Shaping an antibody interface against a Tsi6 family immunity protein

A surface that mixes charged and nonpolar side chains poses a double problem: a binder must cover the hydrocarbon without burying any charge unpartnered. The site studied here, on a Tsi6 family immunity protein from Capnocytophaga, was such a surface, largely helical and rich in arginine and lysine. All structures and outcomes below were computed, and none was measured.

The target sequence was: MYIPLERNLTRKYFRELLARAIELTEKEIEATPSLLIYKSILNQLYDINKRVVEEGRTFSNEEAHQRYTIGTIAIRYFDGYEGFEYADILTDISYGISKYSNIPES

The starting antibody Fv was: VH: QVQLVQSGAEVKKPGSSVKVSCEASGVSFSEYAYSWVRQAPGQGLEWMGGINLVFDTTNYAQKFQGRVTITADGLTSTVYMELSRLRSEDTAVYFCARPADEFAGGGWPLGIWGQGTMVTVSA VL: DIQMTQSPSSLSASVGDRVTITCRASQSSNFDPNWYQQKPGKAPSLLIFSDDELQSGVPSRFSGSGSGTDFTLTISSLQPEDFATYYCQQLYNYTITFGQGTKVEIK

A model of the two together, with the target as the first chain:
Amino acid sequence: MYIPLERNLTRKYFRELLARAIELTEKEIEATPSLLIYKSILNQLYDINKRVVEEGRTFSNEEAHQRYTIGTIAIRYFDGYEGFEYADILTDISYGISKYSNIPES
Amino acid sequence: QVQLVQSGAEVKKPGSSVKVSCEASGVSFSEYAYSWVRQAPGQGLEWMGGINLVFDTTNYAQKFQGRVTITADGLTSTVYMELSRLRSEDTAVYFCARPADEFAGGGWPLGIWGQGTMVTVSA
Amino acid sequence: DIQMTQSPSSLSASVGDRVTITCRASQSSNFDPNWYQQKPGKAPSLLIFSDDELQSGVPSRFSGSGSGTDFTLTISSLQPEDFATYYCQQLYNYTITFGQGTKVEIK
């Protein structure tokens, strides 16, 4: 069951949400390869994994929003349907980028 | 296939203004940020500013702040750049550019470029 | 705005040579640079994005690397179609800055 990142603000849960978002995005690309917005999301998710998780690079909130647009995409393109897990996960990842290095592992 | 088609060459007098258009083909106009980049003869690339249609924001290079205005028209899928108080050093080719389709949603690598518009400023 | 300084400003090389172009930012940024190729009379074309990612259709002889303020573009074995001017590009505080360019000429 999905729970919001802010209710389990740990590096481990952030990585679990990131992995889930990648999986869901890959499924959308496979189902509708002509929708290029999902390729953009996937590229960003891979870059987050590389820079934030693997390299430990720190971002201020402003720097994160300049580099990564997945949160804005989620709000603008997937609409705020209540309970839409995919959009909620993208928003959570966007929120967590600037916090990752300063939160506990578990 | 998406292309950026720019308006034709212009000859202008010092002190006047020029407005260059950049028409995007395709149905995804509002999913990108559009940049204006100029190149004086024999010189390098110079970013002037851009309009991000995903965030509805406009940013200008400090050098051009106060002289450049970038706007967009969603009905015609066209981005405009207007440069005021023209001087001879504004003689350049002006390019519009946007990210390739896989960078939709506000990405910034400039993969798609217009053909360029020559603006000549002479007395 | 950030300053981007490329070196060399020009170089002469032969087909098959390994060519390295450097780009230095005046301050560190959390955006990795892009690299562009431009041939005379043409618009620039994107080669490398995010420091080391090849744009679709770009030959594998092109590679990018670097960190902090120092970045490089490498052409492992120069080909006749690679004689062009190369630009690095950075994003800082919602503004884009290009390096001054490096012209690669045939020896």

Numbering runs sequentially along each chain. Antibody residues are marked heavy or light, and all others belong to the target. Each mutant was built from, and compared with, the best design so far, termed the incumbent.

For the mutant combining heavy D56N/A104S with light D32N, predicted affinity declined. Light D32 had formed salt bridges with R51, R57 and R67, which a neutral amide cannot do. The complex could not be modelled reliably, however, and no single mutation could be blamed.

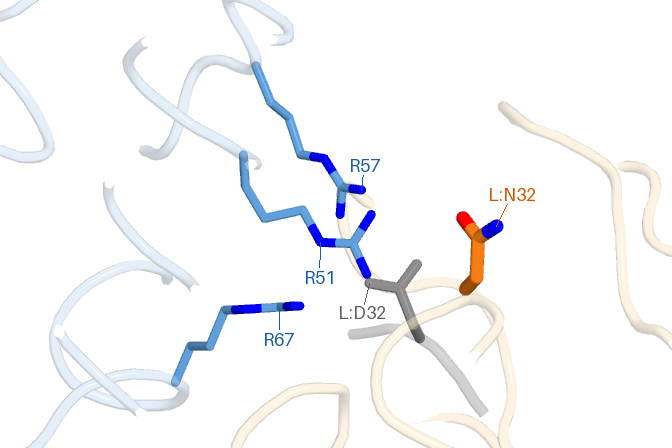
Light D32N beside R51, R57 and R67, with the old side chain gray, the new one orange and target residues blue. In every panel, a dashed line is a polar contact in that particular model; the text counts only contacts that most of the models share.

With heavy S28G/E31M/V54M, computed affinity rose, and this mutant became the incumbent. Heavy residue 31 moved from Y77 to I37, while heavy M54 kept the backbone hydrogen bond to R76 and also reached I73. Flexible, nonpolar methionines plausibly suited these isoleucines, although they were not tested separately. Heavy residue 28 made no lasting contact in either form.

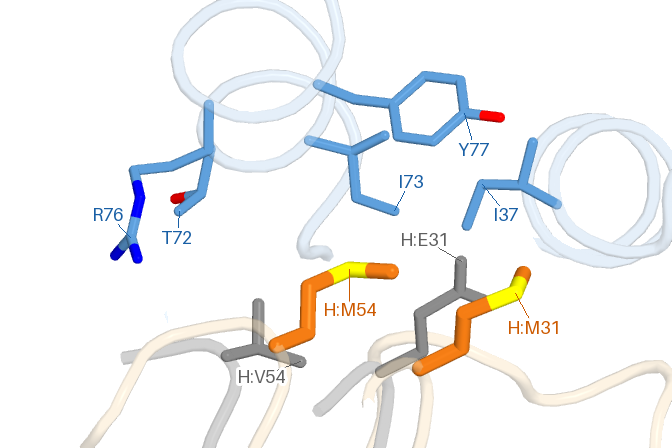
Heavy V54M/E31M with target I37, T72, I73, R76 and Y77.

The light N93K mutant was expected to bind less avidly than the incumbent. Both side chains only grazed Q66, but heavy W108 lost its contact with Q66 and light Y94 its hydrogen bond to E62. The longer, charged lysine may have unsettled its neighbours.

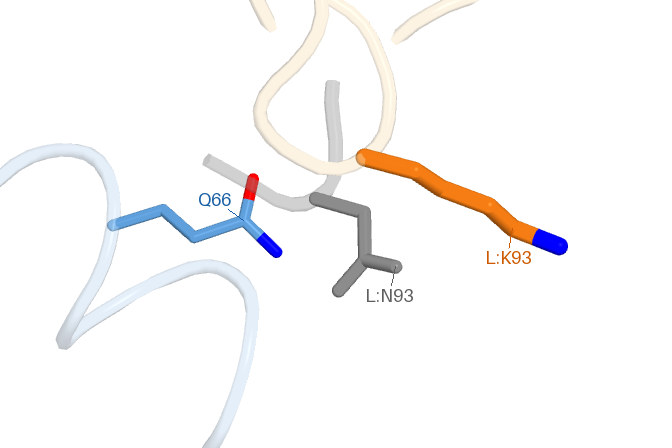
Light N93K with target Q66.

Heavy G105T left predicted affinity about unchanged, and the incumbent stayed. The glycine had brushed T69, whereas threonine lay against Q44. That gain was perhaps offset by lost contacts, including the heavy A104 backbone bond to S40 and the light D52 salt bridge with R51.

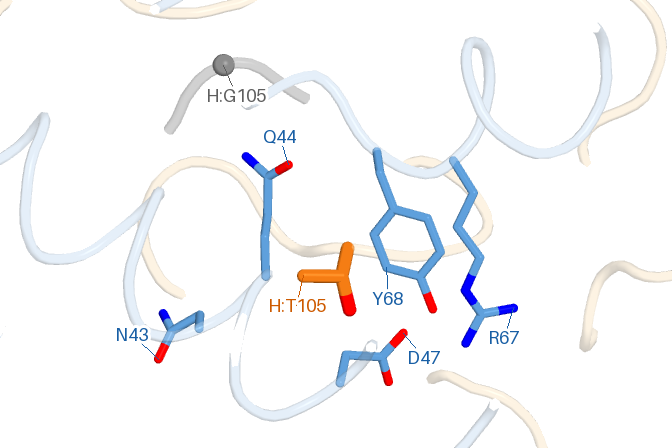
Heavy G105T near target N43, Q44, D47, R67 and Y68, with the old binder laid onto the new pose.

Modelled with heavy D101G/F103L and light N30D, the antibody appeared a much weaker binder, and no dependable pose emerged. Heavy D101 had touched L36, and heavy F103 had skimmed S40 and N43. Light N30 had hydrogen-bonded to E63 and the T58 backbone. Aspartate there would lose the amide donor and face a like charge, a plausible but unisolated cause.

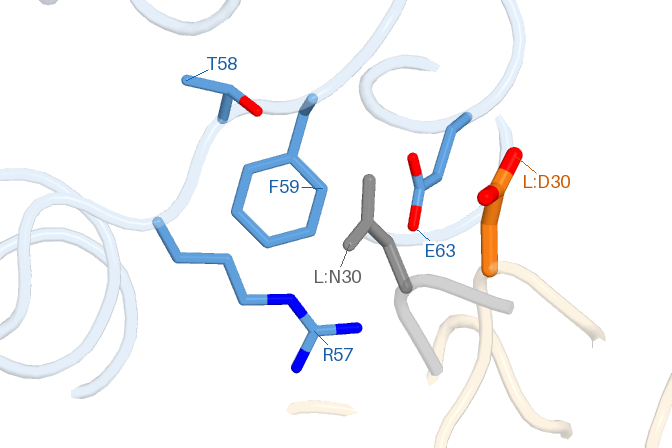
Light N30D with target R57, T58, F59 and E63.

For heavy D56E/A104S with light Y94T, predicted affinity declined sharply, again without a reliable pose. Heavy D56 had scarcely reached R76, but light Y94 had lain against E62 and Q66, a span threonine could hardly cover. Heavy A104S, at a residue whose backbone bonded to S40, had now featured in two unfavourable mutants, though never alone.

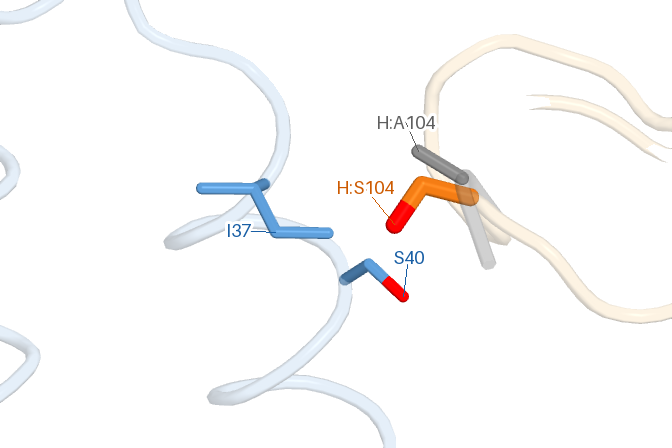
Heavy A104S near target I37 and S40, with the mutant laid onto the earlier design's pose.

With heavy D56N alone, computed affinity rose, giving a new incumbent. The asparagine gave up the faint contact with R76, so the benefit seemed indirect. Heavy M31 gained L36, heavy F55 gained R76, and the heavy M54 backbone bonded to Y77, while heavy CDR3 lost contacts with L36, S40 and N43.

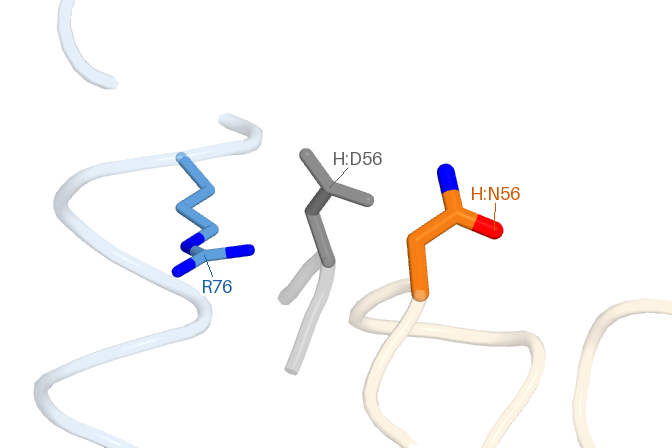
Heavy D56N with target R76.

The mutant bearing heavy Y32F and light S29T/L91Y was expected to bind more avidly, and replaced the incumbent. Heavy F32 settled against L36, which the tyrosine had only grazed, so removing the hydroxyl may have suited this nonpolar neighbour. Light Y91 just reached Q66, the light N93 backbone bonded to Q66, and light residue 29 remained out of contact. The credit could not be divided.

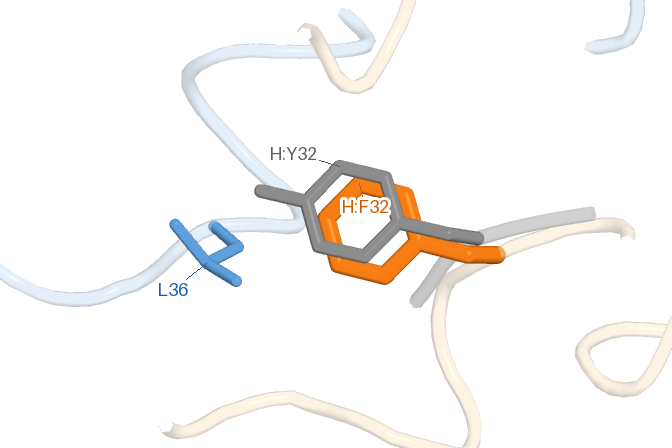
Heavy Y32F with target L36.

Heavy E102D lowered predicted affinity greatly. The glutamate had rested against L36 and S40, whereas the aspartate made only a backbone bond to N43. Heavy F103 lost N43, and the more distant heavy F55 lost I73 and R76. Removing one methylene at constant charge apparently shifted the wider interface.

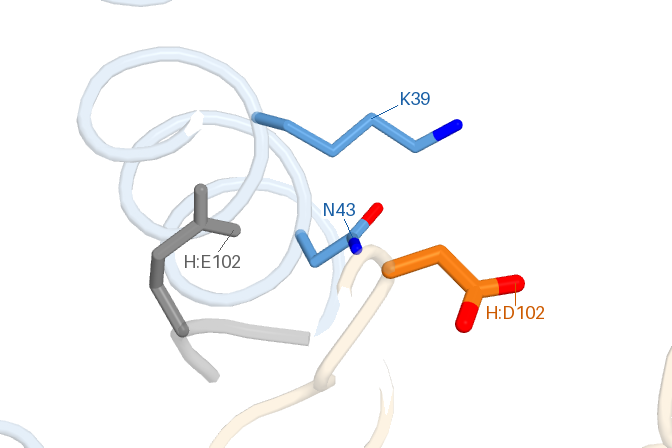
Heavy E102D near target K39 and N43, with the old binder laid onto the new pose.

Modelled with heavy N56D/G107L and light D32W, the antibody appeared a stronger binder, and this became the incumbent. Heavy L107 lay against R67 where glycine had made no contact, and the heavy G106 backbone bonded to that of R67. The restored heavy D56 now formed a salt bridge with R76, while light W32 surrendered the aspartate's bridge to R57 and found no steady partner. Leucine may have suited the arginine's aliphatic stem, and the worth of heavy D56 seemed to depend on context.

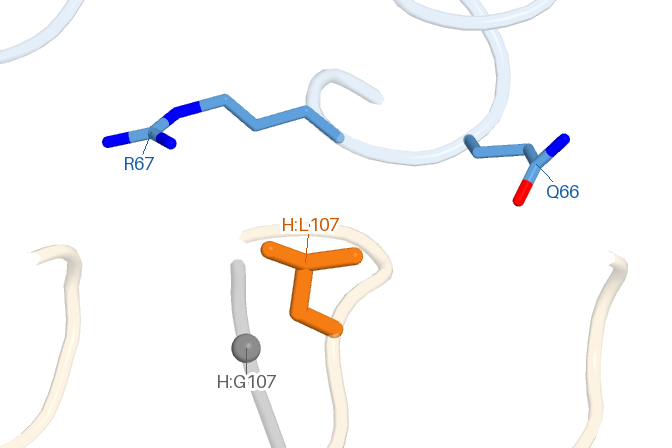
Heavy G107L with target Q66 and R67.

For heavy P99N/P109A with light W32D, predicted affinity declined steeply. Light D32 regained salt bridges with R51, R57 and R67, yet heavy M54 lost I37 and Y77, and heavy F55 lost I73. Neither heavy position touched the target before or after, so the prolines may have served to hold CDR3 in shape.

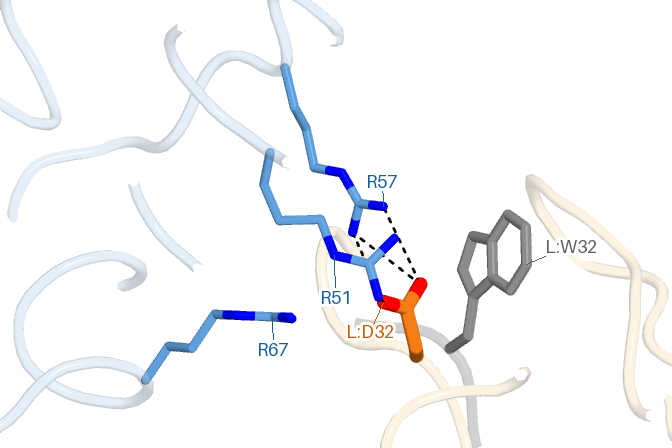
Light W32D with target R51, R57 and R67.

With heavy M31R/G105H and light Y94R, computed affinity fell far, and no trustworthy pose was found. Heavy M31 had covered L36 and I37, light Y94 had rested on Q66, and heavy G105 had sat close to S40, Q44, R67 and T69. Added positive charge on a basic surface and crowding by histidine were both possible causes.

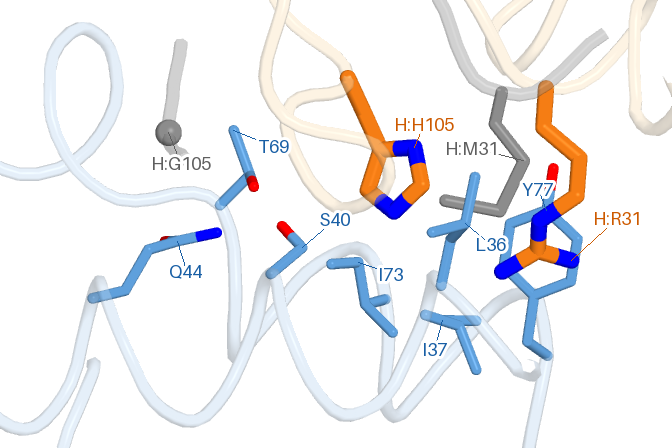
Heavy G105H/M31R near target L36, I37, S40, Q44, T69, I73 and Y77, with the mutant laid onto the earlier design's pose.

The mutant carrying heavy F55I and light F31L/S50I was expected to bind less avidly. Heavy F55 had spanned T69, T72, I73 and R76, but isoleucine reached only T72. Light L31 lost F59, while light I50 preserved the backbone bond to R51. The aliphatic replacements probably covered less surface than the rings, and the salt bridges of heavy D56 to R76 and light D52 to K50 also disappeared.

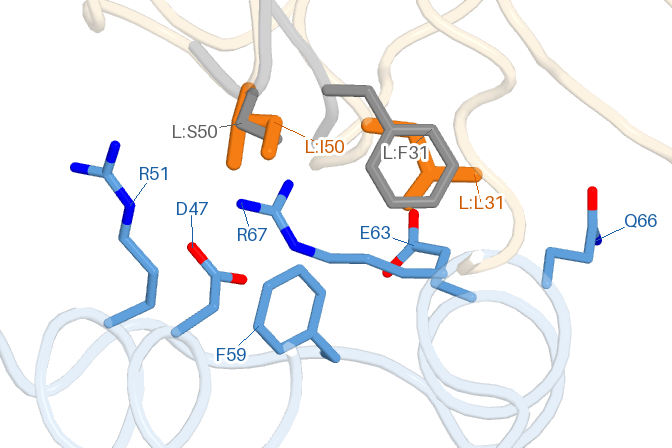
Light F31L/S50I with target D47, R51, F59, E63, Q66 and R67.

Heavy V27W/F55L with light D52E lowered predicted affinity greatly. Heavy L55, like isoleucine, retained only T72, while light E52 kept the bridges to K50 and R51. Heavy W27 covered L36 and I37, where valine had just brushed L36, but heavy F32 and M54 lost their hold on those residues. The tryptophan may therefore have displaced its neighbours.

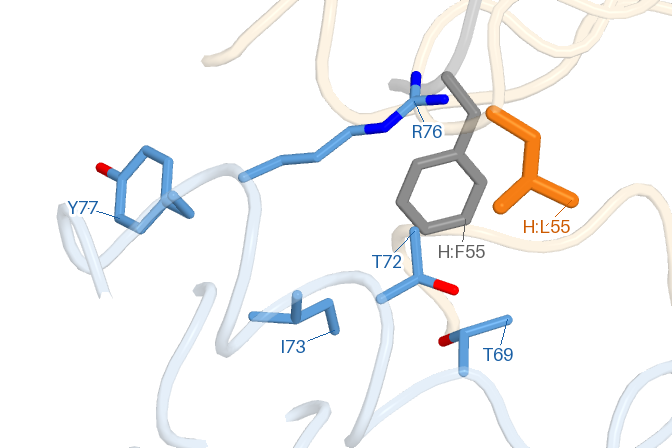
Heavy F55L with target T69, T72, I73, R76 and Y77.

Modelled with light P33V, the antibody appeared a weaker binder. Neither residue touched the target, yet heavy G106 and L107 lost R67 and heavy E102 lost its bond to N43, despite new contacts elsewhere in that loop. The proline may have supported the neighbouring heavy CDR3.

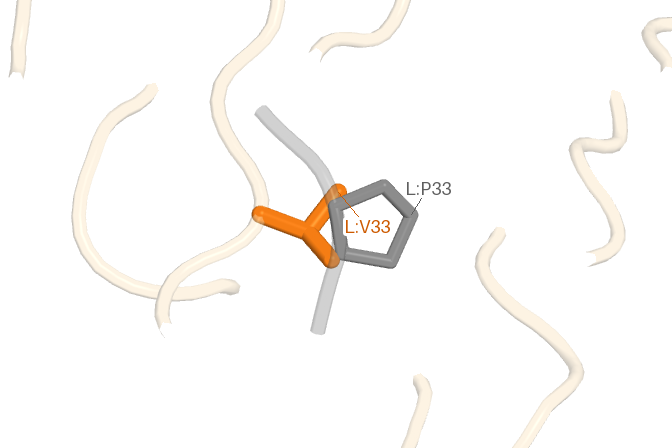
Light P33V, with no target residue close enough to be drawn.

For heavy G105Q with light F31V/D51N, predicted affinity declined markedly. Light D51 had bridged R51, R57 and R67, and asparagine held none of them. Light V31 only grazed E63 and Q66, where phenylalanine had also covered F59 and R67, and heavy Q105 merely brushed T69. The lost charge and the lost ring could both have contributed.

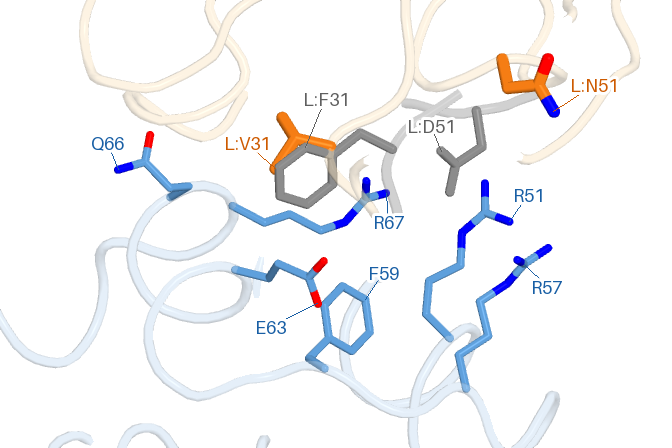
Light F31V/D51N with target R51, R57, F59, E63, Q66 and R67.

With heavy P99N alone, computed affinity fell. The position again made no contact, and although heavy D101 gained a salt bridge with K39, heavy M54 and F55 lost the same contacts as in the earlier mutant containing this mutation. That repetition supported a structural role for the proline.

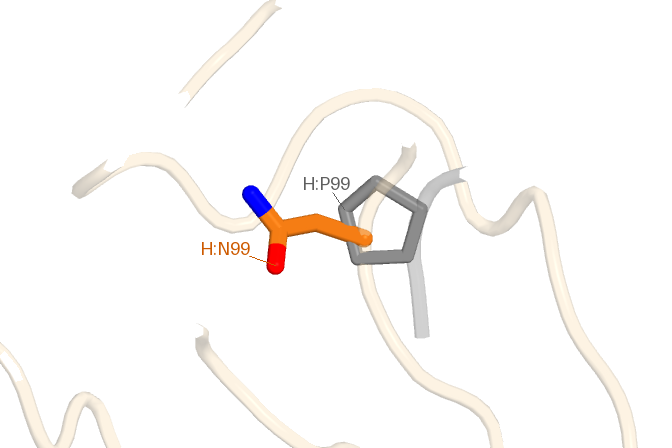
Heavy P99N, with no target residue close enough to be drawn.

The best design thus carried heavy S28G/E31M/Y32F/V54M/G107L and light S29T/D32W/L91Y, with heavy D56 restored. Its interface was modelled with confidence, and it was predicted to bind far better than the starting antibody.

Its sequence was: VH: QVQLVQSGAEVKKPGSSVKVSCEASGVGFSMFAYSWVRQAPGQGLEWMGGINLMFDTTNYAQKFQGRVTITADGLTSTVYMELSRLRSEDTAVYFCARPADEFAGGLWPLGIWGQGTMVTVSA VL: DIQMTQSPSSLSASVGDRVTITCRASQSTNFWPNWYQQKPGKAPSLLIFSDDELQSGVPSRFSGSGSGTDFTLTISSLQPEDFATYYCQQYYNYTITFGQGTKVEIK

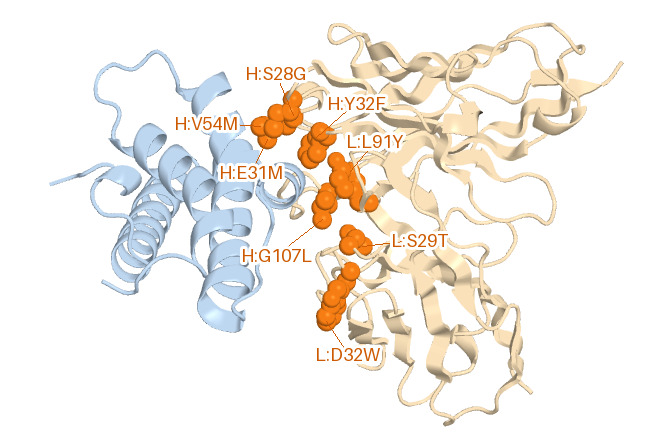
The whole final complex, with the target pale blue, the binder pale orange and side chains that differ from the start as orange spheres.

Overall, the predictions favoured nonpolar cover for L36, I37, I73 and Y77, supplied by heavy M31, F32 and M54. They favoured aromatic rings at heavy 55, across T69, T72, I73 and R76, and at light 31, between F59 and R67, with heavy L107 against R67 and light Y91 and Y94 against Q66. The basic cluster of K50, R51, R57 and R67 was met by light D51, D52 and E53, and E63 by the amide of light N30. Many of these preferences rested on combined mutations and remained inferences.

The predictions disfavoured shrinking the phenylalanines at heavy 55 and light 31, shortening heavy E102, introducing basic residues near Q66, and replacing heavy P99 or light P33, even though neither proline touched the target. Extra salt bridges did not rescue mutants that loosened the nonpolar contacts.